The surface this nanobody covered was mostly helical, with a short stretch of loop running into one of the helices, and it mixed hydrophobic side chains with small polar and charged ones. It belonged to a bacterial anti-sigma factor antagonist.

Target sequence: MDIKVSISDKVARMSLGGRFDFSAHKEFRDTTEQLLLRDEVSELDVDLAAVNYVDSSALGMLLMLRDKARNARREIRLSRCSPPVRQVLDIANFGKLFRIE

Starting nanobody: QVQLQESGGGLVQPGSSLRLSCAASGFTSNILLMHWVRQAPGKGPEWVSLILWSDGSTNYATSVKGRFSISRDNPSKTLYLQMNSLRPEDSAVYYCAAGVYYDDDDTDGIEEYRGQGTQVTVSS

Computed backbone of the complex, before any changes:
Amino acid sequence: MDIKVSISDKVARMSLGGRFDFSAHKEFRDTTEQLLLRDEVSELDVDLAAVNYVDSSALGMLLMLRDKARNARREIRLSRCSPPVRQVLDIANFGKLFRIE
Amino acid sequence: QVQLQESGGGLVQPGSSLRLSCAASGFTSNILLMHWVRQAPGKGPEWVSLILWSDGSTNYATSVKGRFSISRDNPSKTLYLQMNSLRPEDSAVYYCAAGVYYDDDDTDGIEEYRGQGTQVTVSS
């Protein structure tokens, strides 16, 4: 999995590409922890446009990020989900937990 | 380490029922959820259903809602998928999967374990 980060107007956009699964765990965790330490970042935007598959490990990583962002008083959203990825998020009831755009 | 083994697949006619079983062994105290994923030849994996381990709540993909039922037996550590009113488009290898908290190093993470799969073929 590939992670690209851009920061604009206090929003850190994390553009993920490929398979979002356990193999991405270390890179995802390290990237998100570094972003949450930055005072100029008030929101994380997880951009899923280039993600073609998510598994239960990916769902877990998103849940842990949500908890960390809430503890750090930052907003989080999930954006640009493909139809198959959105279906997984819907079956896991993520619309109750995340702003999904 | 969780190990998963599926069974109950087969060749059936449209409208038939099948019950898939998934026996879980190993460290099962850290399971967050279990779910079924299916994959037809030449297609990507599709989530079918899940059950949250803490409260037993379930959800289903719209393509199977009303026809499939997920359940568990906690003493035997077994997950089931009851599949009714089967259609040819339900043909796939069905995998049982579990999301498990890491045991060994305090990282905040969930690892997915997946079984070998069981073939379901619905043919008219």

All structures and binding effects here are model predictions, and experiments might show something different. Residues are numbered sequentially along each chain, with no antibody numbering scheme.

The starting design served as the current lead until a candidate outranked it. It had no reliable placement on the target, so its residues had no contacts to assign. The first candidate, L33F, put an aromatic ring in place of a CDR1 leucine. This was predicted to be deleterious. The binding mode stayed uncertain, leaving no structural explanation.

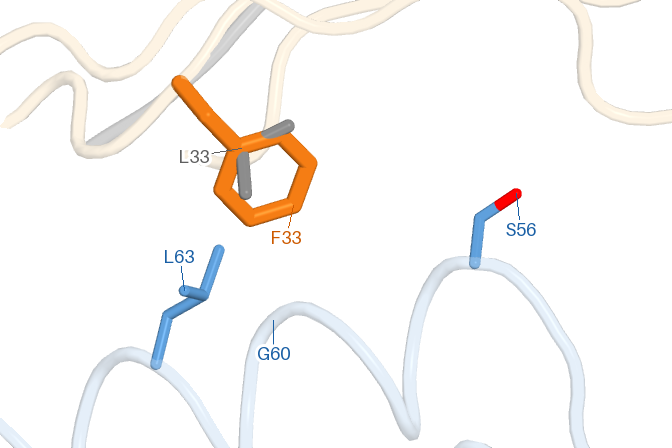
L33F near target S56, G60 and L63, with the old binder overlaid on the new pose, the old side chain in gray, the new one in orange and target residues in blue. Each close-up shows one of several predicted models, with close polar atoms joined by dashes; some don't hold up in repeat predictions, and the text doesn't count them.

In CDR3, E112Y traded a negative charge for a tyrosine ring. The substitution was expected to hurt, and the nanobody still had no settled position.

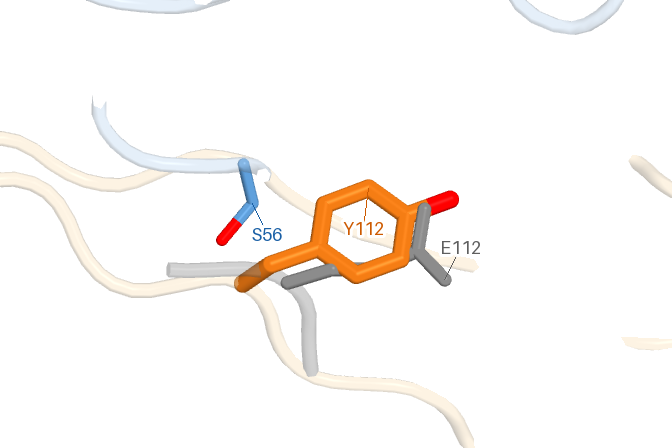
E112Y beside target S56, with the old binder overlaid on the new pose.

E112H replaced the same glutamate with the smaller histidine ring. It too was predicted to be deleterious, with the placement unresolved. Both results suggested that glutamate's charge or flexibility suited this position better than a ring did.

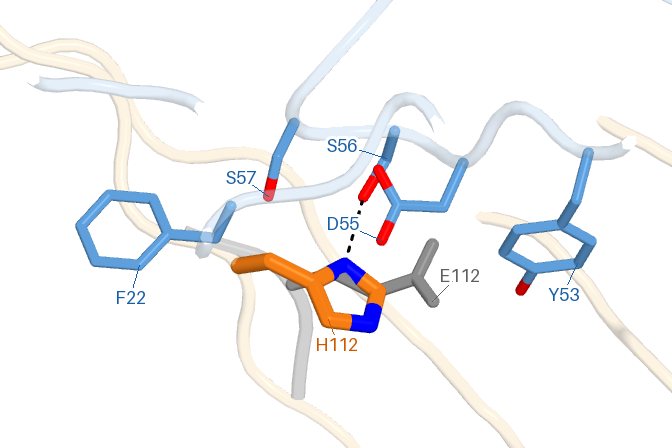
E112H with target F22, Y53, D55, S56 and S57.

G99D/I110V/E111D added an acid to CDR3 and shortened two of its side chains. Together they were expected to hurt. No dependable complex emerged, and the loss could not be assigned to any one substitution.

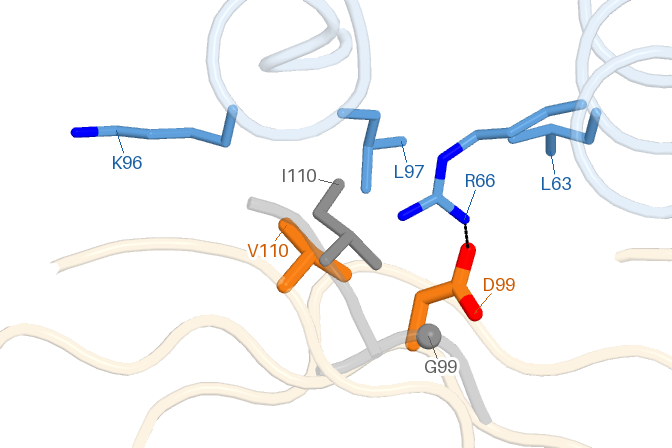
I110V and G99D with target L63, R66, K96 and L97, the old binder overlaid on the new pose.

G109Y gave a CDR3 glycine a large aromatic side chain. This was predicted to be beneficial, and the candidate became the current lead. The nanobody now had a well-defined placement, with its Y109 resting against target F22 and H25. Those helical residues probably offered the tyrosine an aromatic surface that glycine could not use, and losing the glycine may also have steadied the loop.

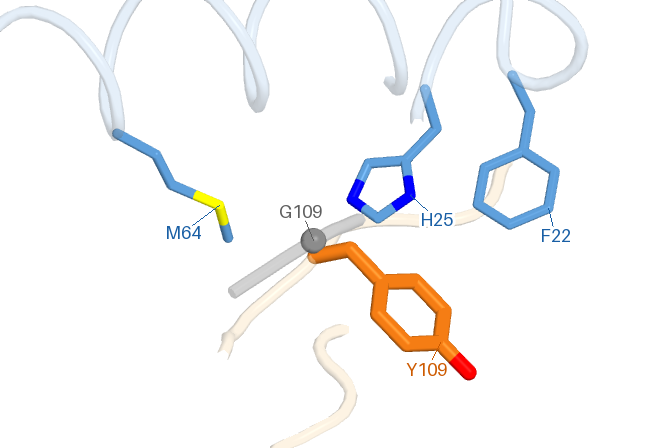
G109Y with target F22, H25 and M64.

Next door, I110V trimmed one carbon from a residue that lay against target S57, G60 and M64 and made a backbone hydrogen bond to S57. The change was expected to help, and it joined G109Y in the current lead. V110 kept the hydrogen bond and the packing with S57 and G60 but no longer reached M64. A lost contact does not explain a gain, though valine may have fitted more easily so close to the helix. The same substitution had been part of a losing trio, which shows how little a group's result can say about one member.

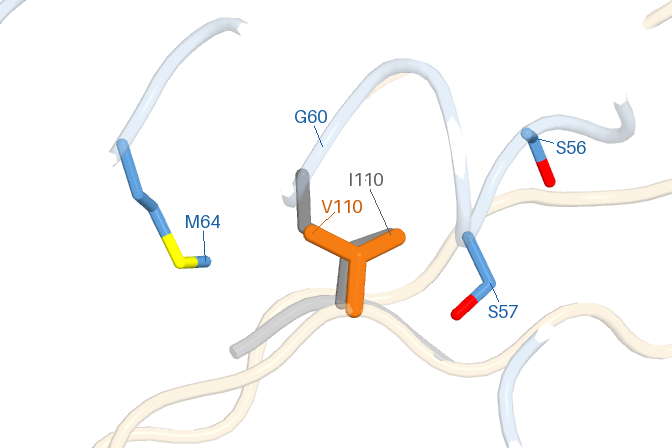
I110V with target S56, S57, G60 and M64.

L50M/N59L/E111F involved two loops. In CDR2, L50 sat against target I91 and A92, while N59 touched I91 and hydrogen-bonded to its backbone. In CDR3, E111 only grazed target F22. The combination was predicted to be strongly deleterious, and the binding mode became uncertain again. Leucine cannot make asparagine's side-chain hydrogen bond, which was one plausible cause among the three changes.

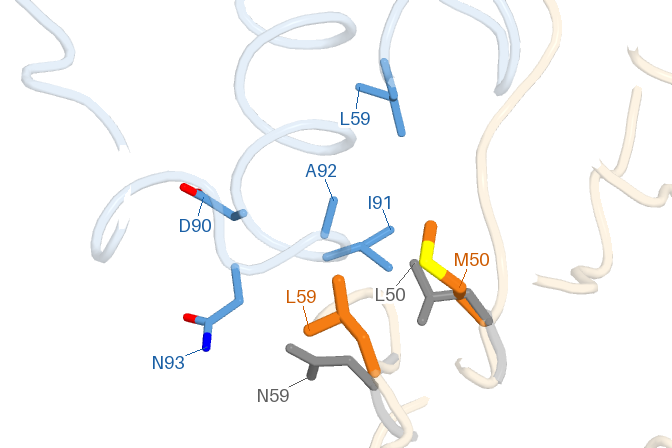
N59L and L50M overlaid on the earlier pose, near target L59, D90, I91, A92 and N93.

Another candidate, H35S/L50W/V110H, shrank a CDR1 histidine that brushed target S56. It also enlarged L50, on target I91 and A92, and V110, on target S57 and G60. It was expected to hurt badly and could not be placed with confidence. Either new ring might have crowded a spot where an aliphatic side chain already met a helix.

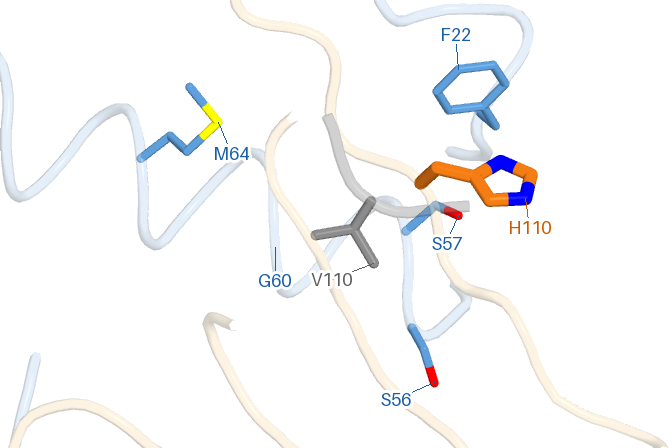
V110H with target F22, S56, S57, G60 and M64.

L50I/N59M/E112L changed the CDR2 pair on target I91 along with E112. In the current lead, that glutamate hydrogen-bonded to both the side chain and backbone of target S56, while lying against the like-charged D55. A large deleterious effect was predicted, with no reliable pose. Removing an acid from beside another acid can look attractive, but leucine also gave up the hydrogen-bonding group. That cost, or the CDR2 changes, may have outweighed any relief from repulsion.

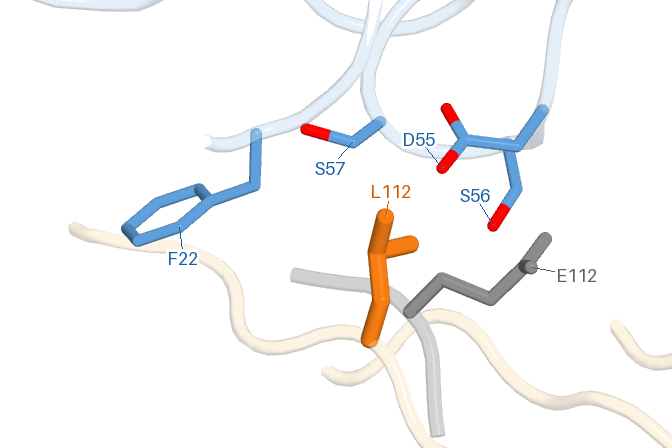
E112L overlaid on the earlier pose, with target F22, D55, S56 and S57.

D108V put a hydrophobic residue where a CDR3 aspartate leaned on target M64. It was expected to hurt. V108 still touched M64, and binder N59 gained a hydrogen bond to the backbone of target D90. However, framework W47 lost its hydrogen bond and packing with target Y53, and binder Y101 lost contact with M64. The branched valine may have reshaped CDR3 enough to shift the nanobody, disturbing contacts well beyond the substitution.

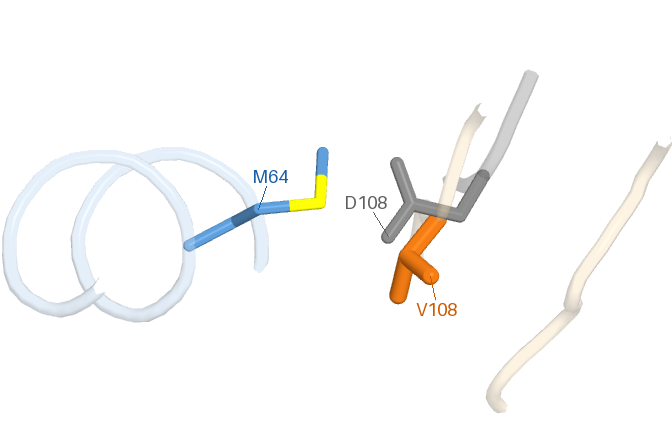
D108V beside target M64.

N59D/T107S/D108N made three chemically modest swaps. N59 held the backbone of target I91, T107 in CDR3 skimmed target R29, and D108 rested on target M64. The set was predicted to be highly deleterious, and the defined placement was lost. If N59 donated its hydrogen bond to a backbone carbonyl, a charged aspartate could not have replaced it, although the other two changes may have contributed.

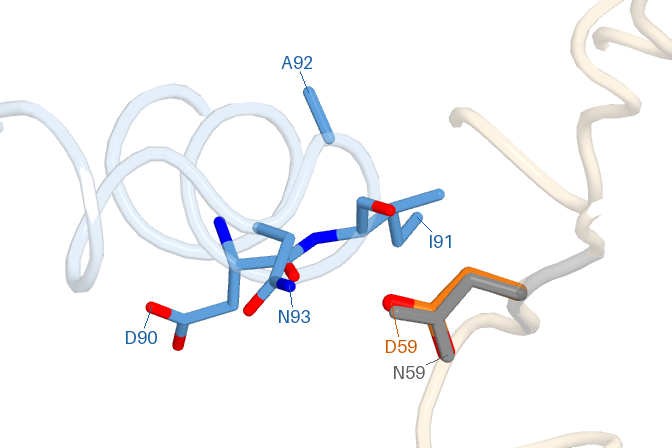
N59D overlaid on the earlier pose, with target D90, I91, A92 and N93.

With L50S/E111L/E112I, the leucine on target I91 and A92 became small and polar, while the glutamates by target F22 and by D55 and S56 became hydrophobic. This candidate was expected to hurt severely. Its new contacts could not be trusted, but it had plausibly sacrificed both hydrophobic packing in CDR2 and hydrogen bonds in CDR3.

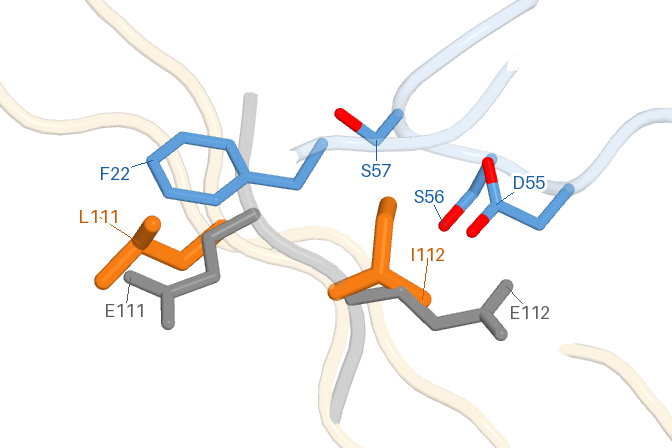
E112I and E111L overlaid on the earlier pose, with target F22, D55, S56 and S57.

L33Y/H35N/L50M altered two CDR1 residues in glancing contact with target S56, plus the leucine on target I91 and A92. The prediction was again strongly deleterious, with no settled binding mode. L50M had now appeared in two poor candidates, though never alone, and the earlier L33F result made the ring at position 33 a suspect too.

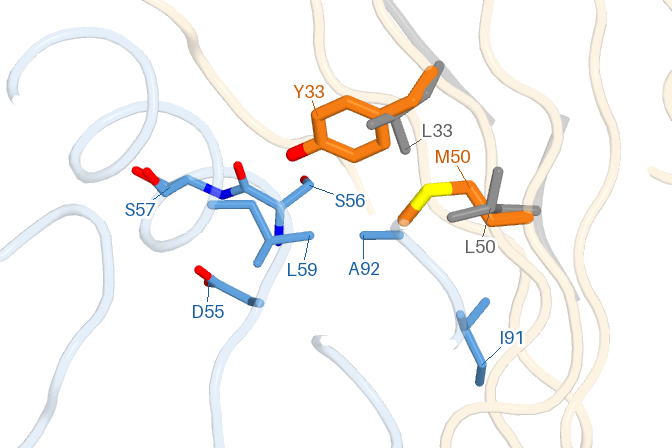
L33Y and L50M overlaid on the earlier pose, with target D55, S56, S57, L59, I91 and A92.

L50V/N59Y/T107E changed both CDR2 residues on target I91 and put an acid where threonine lightly touched target R29. Overall it was expected to hurt, though the complex stayed well defined. E107 formed a salt bridge with R29 and a hydrogen bond to target H25. V50 kept I91 but lost A92. Y59 lay against target I91 and N93 and hydrogen-bonded to N93, giving up the bond to the I91 backbone. The CDR2 losses may have masked a useful charge pair.

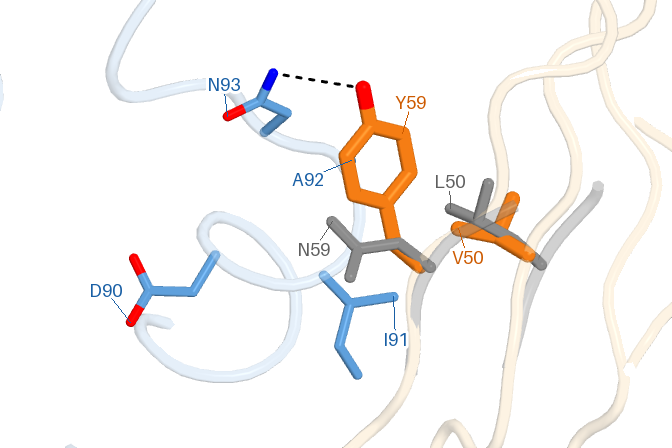
N59Y and L50V with target D90, I91, A92 and N93.

L52V/T107D/D108E shortened a CDR2 leucine with no consistent target contact, replaced the threonine near target R29, and lengthened the acid on target M64. This combination was predicted to be beneficial, and all three substitutions entered the current lead. V52 still made no steady contact, and E108 stayed on M64. D107 nestled against target H25 and R29, hydrogen-bonding to the histidine and forming a salt bridge with the arginine. That pairing, with L50 and N59 intact, was the likeliest source of the gain, but no candidate isolated it.

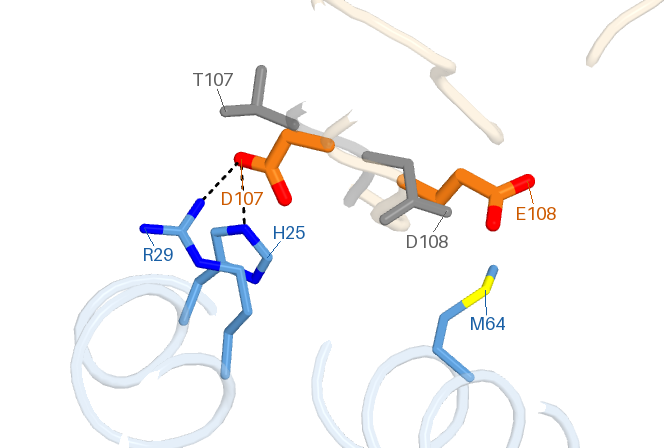
T107D and D108E with target H25, R29 and M64.

V110H, now on its own, replaced the valine that packed against target S57 and G60 and made a backbone hydrogen bond to S57. It was expected to hurt greatly, and the nanobody no longer had a reliable placement. Target G60 has no side chain, so a partner can approach the helix closely there. A bulkier, more polar histidine probably prevented that approach, a reading consistent with valine outranking isoleucine.

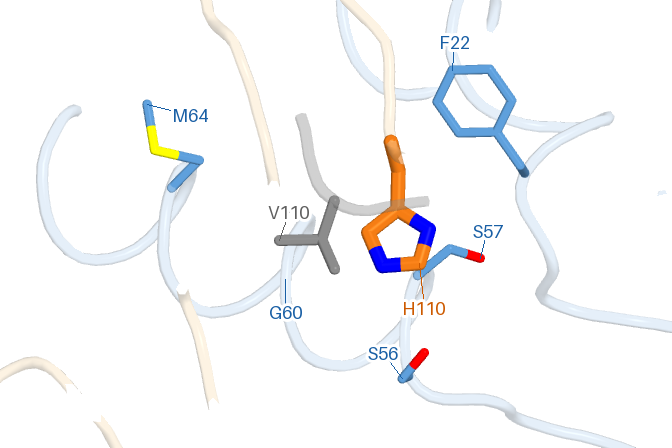
V110H among target F22, S56, S57, G60 and M64.

The best design overall carried L52V/T107D/D108E/G109Y/I110V. It ranked far above the start, with a confidently predicted interface.

Final sequence: QVQLQESGGGLVQPGSSLRLSCAASGFTSNILLMHWVRQAPGKGPEWVSLIVWSDGSTNYATSVKGRFSISRDNPSKTLYLQMNSLRPEDSAVYYCAAGVYYDDDDDEYVEEYRGQGTQVTVSS

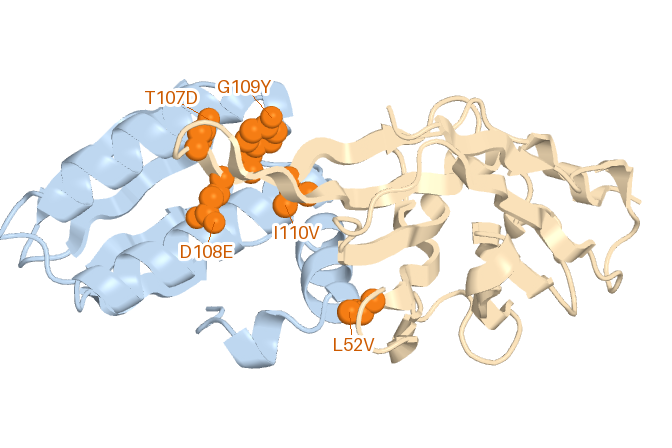
The whole final complex, with the target in pale blue, the binder in pale orange and the side chains that differ from the start as orange spheres.

Against this target, the predictions favored a CDR3 with an aromatic Y109 on target F22 and H25 and a compact V110 against target S57 and G60, each supported by a single substitution. Around them, they favored acids: probably aspartate at 107 for target R29 and H25, an acid rather than valine at 108 by target M64, and E112 bonded to target S56 despite the nearby D55. Binder Y101 added packing on M64.

Outside CDR3, the modelled interface rested on hydrophobic L50 against target I91 and A92, and on the N59 amide bonded to the I91 backbone. Every candidate that changed either ranked lower, although each carried other substitutions too. The framework also took part, with P45 on target Y53 and the broad W47 ring covering target Y53, D55, S56, L59, V88 and I91 while hydrogen-bonding to Y53 and the V54 backbone. The predictions argued against rings at binder positions 33, 110 and 112, against disturbing the CDR2 pair, and against trading hydrogen-bonding side chains for hydrophobic ones.